# Shaping a helical minibinder against a Methylocaldum dehydratase

The starting design is a 78-residue helical minibinder set against the 3-hydroxymyristoyl/3-hydroxydecanoyl-(acyl carrier protein) dehydratase of Methylocaldum.

Target sequence: MTTKSHLVSAEQPVFAGHFPGNPILPGVLLLAFARRTLTETYGYPCRIRRIVRQKFLAPVLPSQTVQVECVPTGSDRLPTEVACRFVNQDGVLVAKADFVVEFSS

Starting design: GEEDEEPEWNDSMIFDKPLAKVVREFLDNGGKIDKKIARKFAKKVKKKNRKSFYKILRLAIKLIVDPNVDLDDFLEKQ

Predicted structure:
Amino acid sequence: MTTKSHLVSAEQPVFAGHFPGNPILPGVLLLAFARRTLTETYGYPCRIRRIVRQKFLAPVLPSQTVQVECVPTGSDRLPTEVACRFVNQDGVLVAKADFVVEFSS
Amino acid sequence: GEEDEEPEWNDSMIFDKPLAKVVREFLDNGGKIDKKIARKFAKKVKKKNRKSFYKILRLAIKLIVDPNVDLDDFLEKQ
């Protein structure tokens, strides 16, 4: 299992359009946190090739921290698939996603 | 199944679910946007939010296509 925490910067311009007066991180941007976690863990750039499953369970708000927890399958050196959970600083599961991934090694 | 347990809540879910489906189709279609599919899902969000829908879709695509994107710089400028 690999895990890394990511700060949701309150200054991201995307919040102005998503949504005025009610800023919430777009769920698809959790892909960035997942890629960052995998790249930092395995040391190579990571691509998401397929989204096998994806669920959004709670909103992600400015200034929160999102912990990405990934369970790899495939090769122990570089996984081909990961099951990821996205948990905020209060222990709330905000999203789940399963990815087919590819590393550039 | 697992999809039946997702909450039907707030404007973010109404926006994010269709957007995520377009991203999934993009990946399944060999990294190509089908404009008809993108328009189909964009119509599921409120008209006032469609400009943001396309903007955030393009952001998500950049994240997928560019394996070397500096995520801190990228998110700060978008």

Binder helix 1 runs from the target's Phe19 and Phe56 to the strand carrying Ile48 to Val52. Helix 3 lies over target Pro26, Val28 and Leu29, while helix 4 and the preceding loop meet target Arg35 and Arg36.

All structures and outcomes here are computed predictions, with no affinity measurements behind them. Each step makes two binder mutations in the parent sequence, the best design so far, so their individual effects can only be inferred.

## 1. Glu6His + Phe15Asn

Binder Glu6 touches target Lys55 and hydrogen-bonds to the Phe56 backbone; Phe15 rests against target His18 and Phe19. All told, the variant is predicted to bind more weakly and is dropped. His6 finds no lasting partner, and Asn15 keeps only Phe19. A small amide probably covers this aromatic patch less well than a phenyl ring.

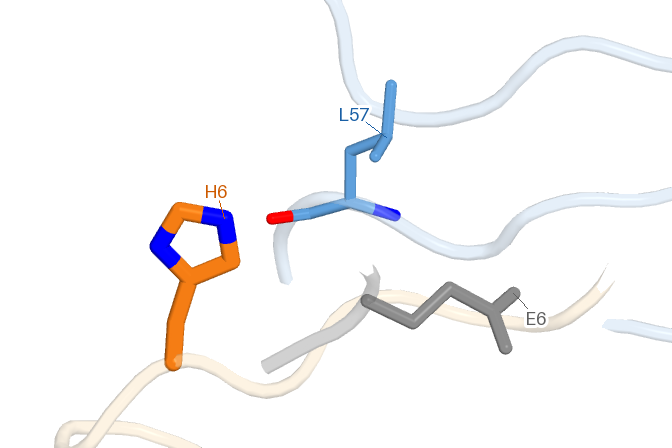
Glu6His near target Leu57, with the old binder laid onto the new pose; close-ups show old side chains gray, new ones orange and target residues blue. Only one of the repeated predictions is pictured each time, with dashes for its possible hydrogen bonds; the text follows the consensus of the predictions, so the two can differ.

## 2. Asp11Ser + Ala20Met

Binder Asp11 grazes target Phe19, and Ala20 sits on target Phe56. The prediction is unchanged binding, so the parent sequence stays. Ser11 remains marginal, while Met20 extends to target Val28, Leu31 and Gln54. Lost contacts at binder Glu6 and Pro7 may offset that reach.

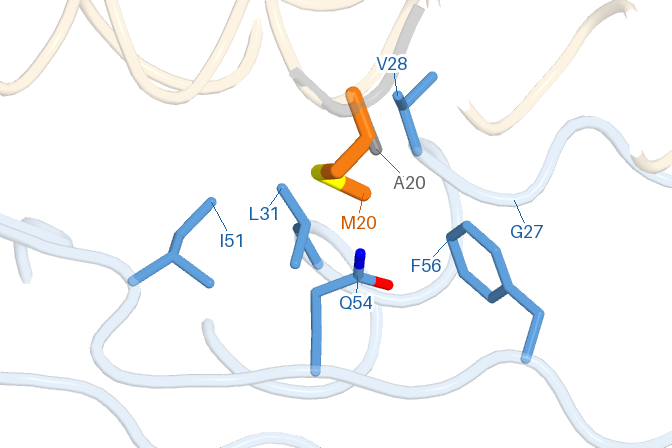
Ala20Met with target Val28, Leu31, Gln54 and Phe56.

## 3. Ser12Tyr + Val23Leu

Binder Ser12 meets target Phe19 and Ile24; Val23 only brushes target Val28, Leu31 and Ile51. No effect on affinity is expected, and neither mutation is kept. Tyr12 adds target His18 and Phe56, and Leu23 settles against Val28 and Ile51. Binder Leu27 loses target Ile48, however, so gains and losses may cancel.

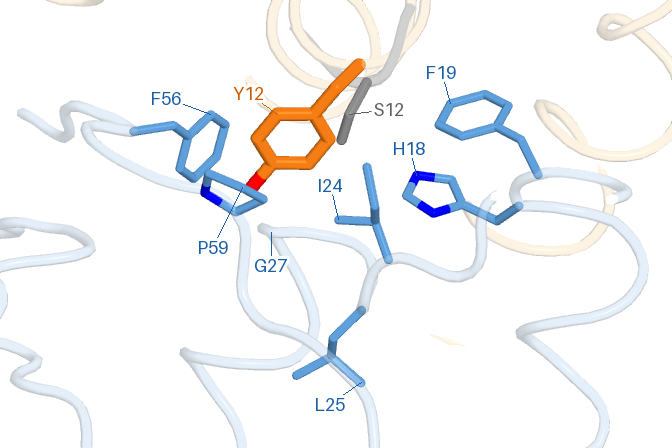
Ser12Tyr among target His18, Phe19, Ile24 and Phe56.

## 4. Ala20Ser + Asp72Gln

Binder Ala20 contacts target Phe56, and Asp72 forms a salt bridge with target Arg36. Once mutated, the binder is predicted to grip more loosely, and the pair is discarded. Ser20 keeps Phe56 and hydrogen-bonds to target Gln54, but neutral Gln72 has no stable contact. The lost charge pair plausibly outweighs the new bond.

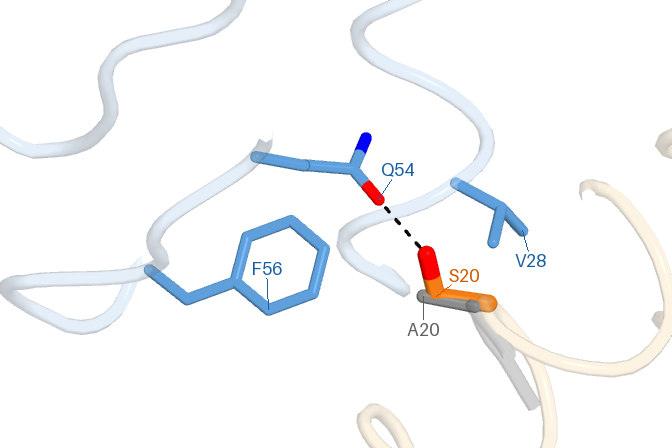
Ala20Ser beside target Val28, Gln54 and Phe56.

## 5. Glu6Arg + Glu76Lys

Binder Glu6 engages target Lys55 and the Phe56 backbone, whereas Glu76 hardly reaches target Pro13. The computed result is an improvement, and this becomes the parent sequence. Arg6 merely skims target Pro59, and Lys76 stays peripheral. Binder Glu8 gains target Asn22 while Pro7 loses Leu57, but these contacts do not explain the result.

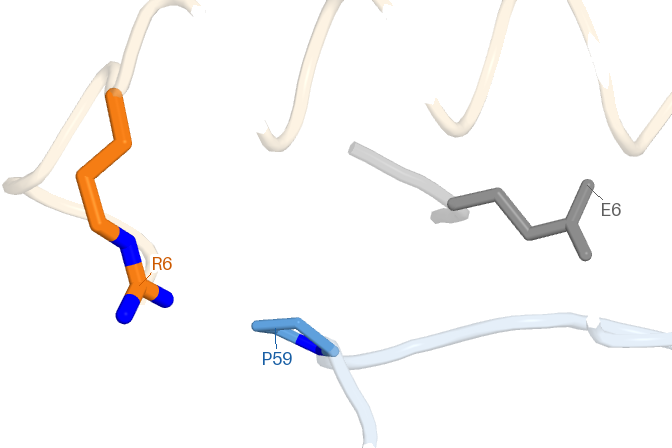
Glu6Arg near target Pro59, with the old binder laid onto the new pose.

## 6. Ser12Tyr + Leu59Ile

Binder Ser12 lies against target Phe19 and Ile24, and Leu59 against target Leu29. Overall, the variant is predicted to bind more strongly, and both mutations carry forward. Tyr12 fits among target His18, Phe19, Ile24 and Phe56 and hydrogen-bonds to the Gly27 backbone; Ile59 touches Val14 and Leu29 only lightly. A ring with a polar tip seems suited to this aromatic hollow. Yet step 3 showed neither that bond nor a gain, so any benefit appears to depend on context.

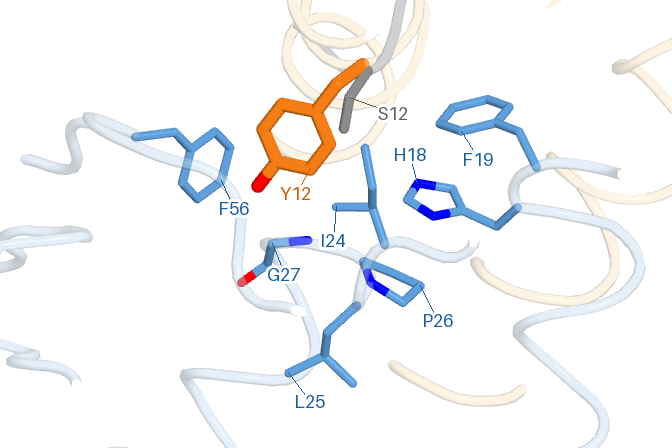
Ser12Tyr with target His18, Phe19, Ile24, Gly27 and Phe56.

## 7. Trp9Arg + Asp72Glu

Binder Trp9 now spans target Phe56, Leu57, Ala58 and Pro59, while Asp72 pairs with target Arg36. The prediction is reduced binding, and the parent sequence stands. Glu72 preserves the salt bridge, but Arg9 holds nothing steadily. The likelier cost is losing the broad indole from a nonpolar surface.

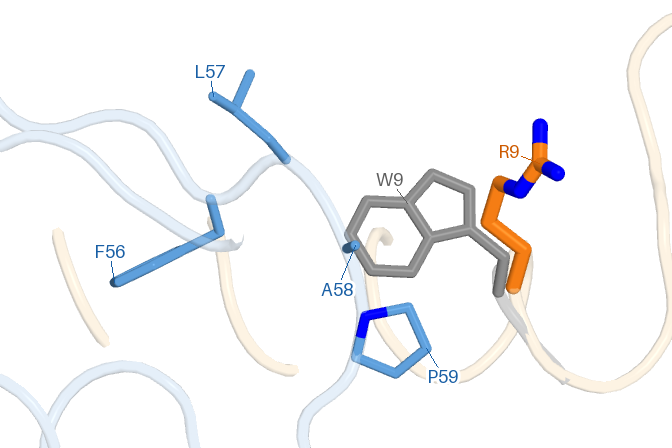
Trp9Arg beside target Phe56, Leu57, Ala58 and Pro59.

## 8. Leu19Thr + Leu75Ile

Binder Leu19 rests on target Val28, and Leu75 on target Gln12. The expected effect on affinity is severely detrimental, so both mutations are dropped. Thr19 loses its hold, Ile75 scarcely meets Gln12, and binder Tyr12 leaves target Phe19. Threonine probably falls short of Val28, and both replacements are beta-branched, which may unsettle their helices.

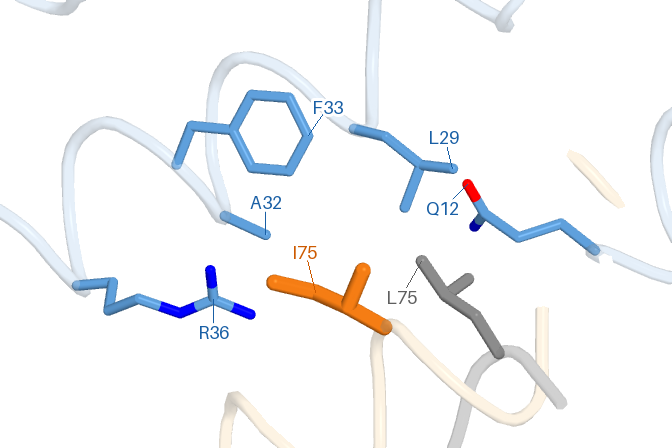
Leu75Ile with target Gln12, Leu29, Ala32, Phe33 and Arg36.

## 9. Leu27Ala + Asp66Gly

Binder Leu27 covers the target strand from Ile48 to Ile51, and the Asp66 backbone hydrogen-bonds to target Arg35. With these mutations, the modelled grip is about as tight as before, and the parent sequence remains. Ala27 retains only Ile51, and Gly66 just grazes Arg35. New contacts, from binder Ala20 to target Val28 and Gln54 and from binder Asp28 to target Arg50, may compensate.

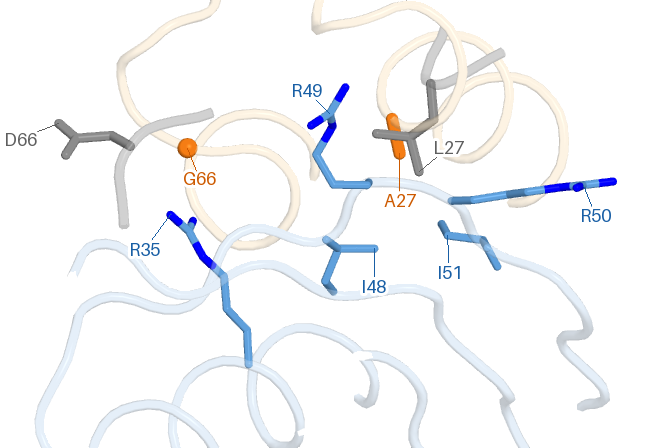
Leu27Ala + Asp66Gly with target Arg35 and Ile48 to Ile51.

## 10. Leu27Lys + Asn49Ala

Binder Leu27 lies along that same strand, and Asn49 touches target Phe19. The prediction is a regression from the parent sequence, which is retained. Neither new residue keeps a lasting contact. Since alanine was tolerated at position 27, lysine's charge beside target Arg49 and Arg50 is a likelier problem than the missing leucine, though Ala49 may also contribute.

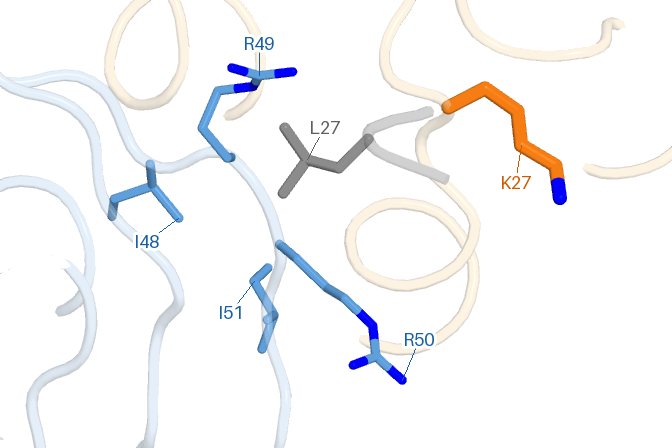
Leu27Lys facing target Ile48, Arg49, Arg50 and Ile51.

## 11. Ala60Gly + Leu75Ser

Binder Ala60 contacts target Val28, and Leu75 contacts target Gln12. On balance, the variant is predicted to bind no differently and is set aside. Gly60 makes only glancing contact with target Leu29, while Ser75 touches target Glu11 and hydrogen-bonds to Gln12. This polar edge apparently does not need a large hydrophobic partner.

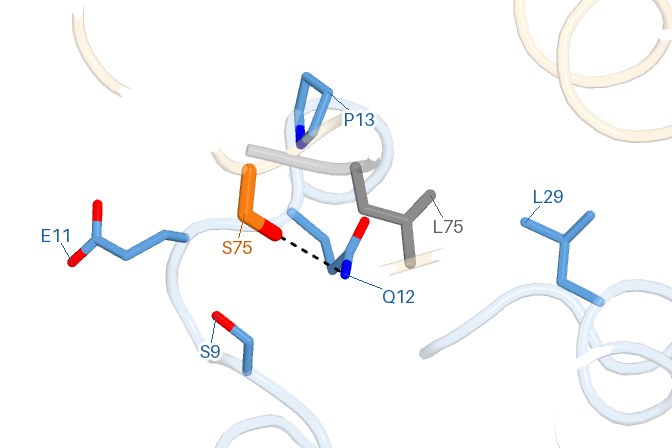
Leu75Ser near target Glu11, Gln12 and Pro13.

## 12. Ile56Thr + Asp72Ala

Binder Ile56 nestles against target Val14, His18 and Pro26, and Asp72 bridges to target Arg36. Binding is predicted to weaken, and the pair is rejected. Thr56 gives up His18, and Ala72 loses Arg36, although binder Asp70 takes up a salt bridge there. Thinner nonpolar packing, removal of the original acid, or both could be responsible.

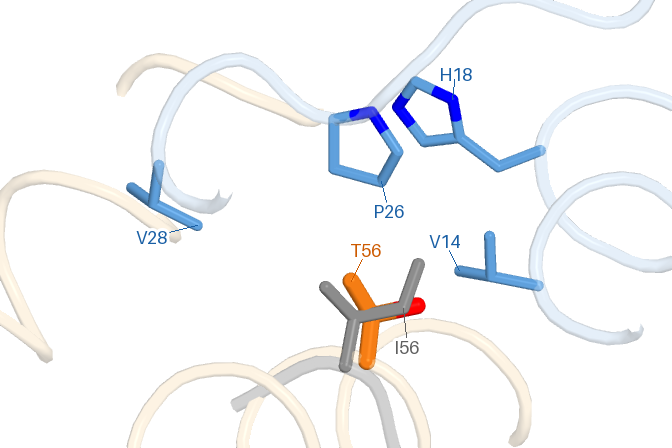
Ile56Thr with target Val14, His18, Pro26 and Val28.

## 13. Asp11Tyr + Arg24Met

Binder Asp11 lies at the fringe of target Phe19, while Arg24 hydrogen-bonds to the backbone of target Ile51 and Val52. The expected effect on affinity is unfavorable, leaving the parent sequence in place. Tyr11 leans on Phe19, and Met24 on target Ile51 and Gln54. Methionine cannot donate arginine's hydrogen bonds, and the added packing probably fails to replace them.

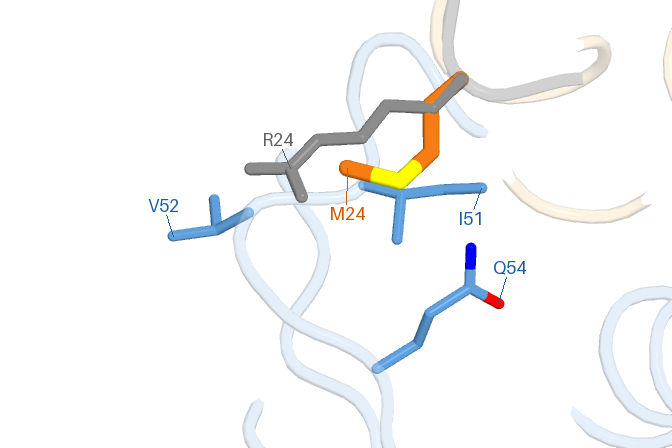
Arg24Met against target Ile51, Val52 and Gln54.

## 14. Asp16Lys + Leu63Glu

Binder Asp16 hydrogen-bonds to target His18 and the Gly27 backbone and touches Phe56. Leu63 rests on target Ala32, its backbone bonded to Arg35. Once both are replaced, the predicted grip loosens, and the variant is dropped. Lys16 bonds to the Phe56 backbone instead, and Glu63 trades Ala32 for a salt bridge with Arg35. The pose shifts, and binder Trp9 loses most of its footing. A long cation probably cannot stand in for the compact acceptor at position 16.

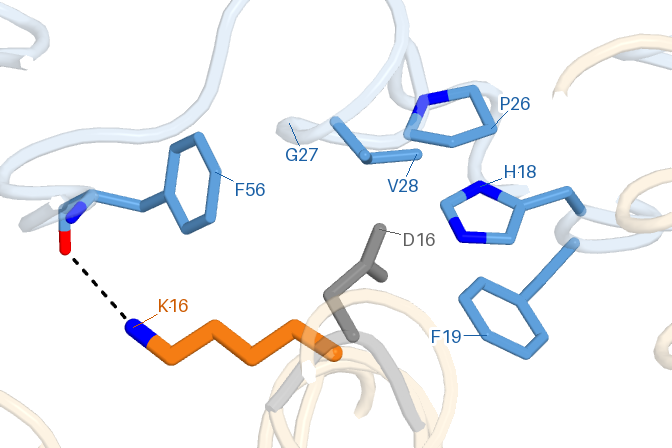
Asp16Lys among target His18, Pro26, Gly27 and Phe56.

## 15. Asn49Leu + Leu75Ala

Binder Asn49 adjoins target Phe19, and Leu75 adjoins target Gln12. The model predicts an advance on the parent sequence, and both mutations are adopted. Leu49 keeps Phe19, Ala75 meets target Glu11 and Gln12, and binder Ile56 and Ile59 close onto target Leu29. Leucine is plausibly a better partner for a phenyl ring, while a small residue at 75 may let the helices settle.

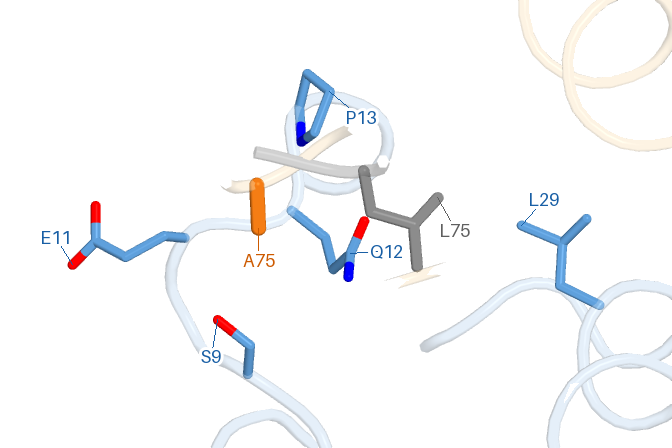
Leu75Ala near target Glu11, Gln12, Pro13 and Leu29.

## 16. Gly31Tyr + Lys55Arg

Binder Gly31 has no stable contact, and Lys55 only brushes target Pro13. Altogether, the variant is predicted to bind more weakly and is not kept. Tyr31 lies against target Arg47 and Arg49, hydrogen-bonding to Arg49 and the Ile48 backbone, and Arg55 rests on Pro13. These gains do not explain the decline. The binder loop may need glycine's flexibility, and binder Asp16, Ile56 and Leu71 also shed contacts.

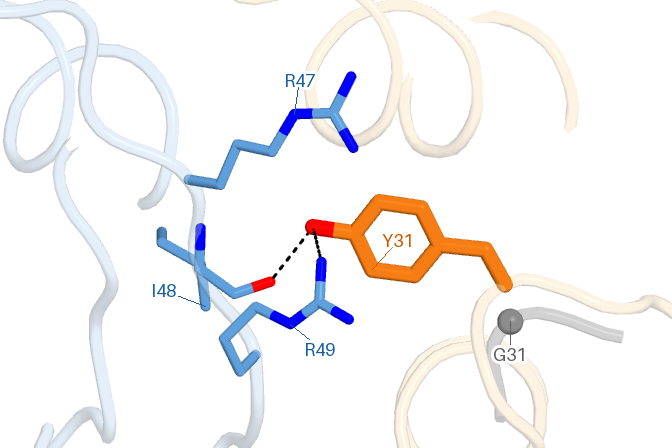
Gly31Tyr beside target Arg47, Ile48 and Arg49.

## 17. Leu27Glu + Asp28Trp

Binder Leu27 covers target Ile48 to Ile51, and Asp28 now forms a salt bridge with target Arg50. The prediction is poorer binding, so the parent sequence is unchanged. Glu27 keeps Arg50 and Ile51 and hydrogen-bonds to the Ile51 backbone, while Trp28 lies on Arg50 without a charge pair. The lost bridge may matter, as may the cost of placing either charge at position 27.

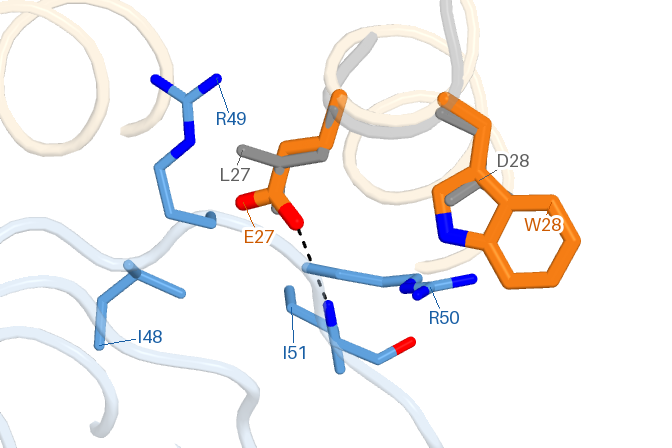
Leu27Glu + Asp28Trp with target Ile48, Arg49, Arg50 and Ile51.

## The resulting design

The best design comes from step 15 and carries Glu6Arg, Ser12Tyr, Asn49Leu, Leu59Ile, Leu75Ala and Glu76Lys. It is predicted to bind far better than the starting design, with a confidently modelled interface.

Final sequence: GEEDERPEWNDYMIFDKPLAKVVREFLDNGGKIDKKIARKFAKKVKKKLRKSFYKILRIAIKLIVDPNVDLDDFAKKQ

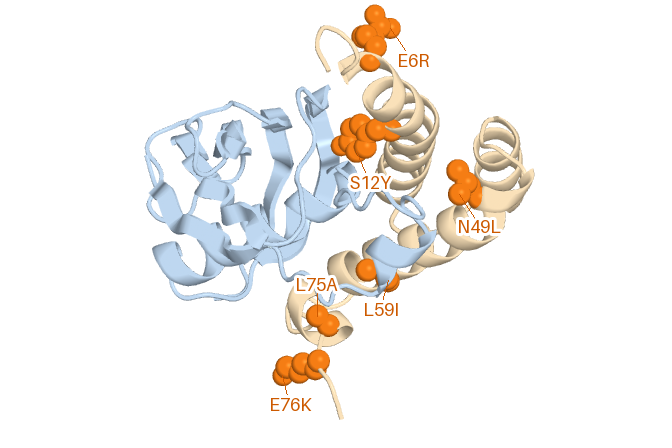
The final complex, target pale blue and binder pale orange, with side chains that differ from the start as orange spheres.

## What this target wants

The predictions favor broad nonpolar coverage, although no mutation was tested alone. Binder Trp9 covers target Phe56 to Pro59, while Tyr12, Phe15 and Leu49 surround target Phe19. Binder Leu19 on target Val28 and Ile56 against target Val14, His18 and Pro26 supply aliphatic packing.

The favored polar partners are specific: binder Asp16 for target His18 and Gly27, Arg24 for the backbone of target Ile51 and Val52, and acids at 28 and 72 for target Arg50 and Arg36. Binder position 27 accepts leucine or alanine, and position 75 suits a small side chain.

The predictions argue against charge at binder position 27, a cation at 9 or 16, smaller polar residues at 15, 19 or 56, and bulk in place of Gly31. Extra contacts alone do not reliably improve predicted binding, especially when they displace an existing hydrogen bond or salt bridge.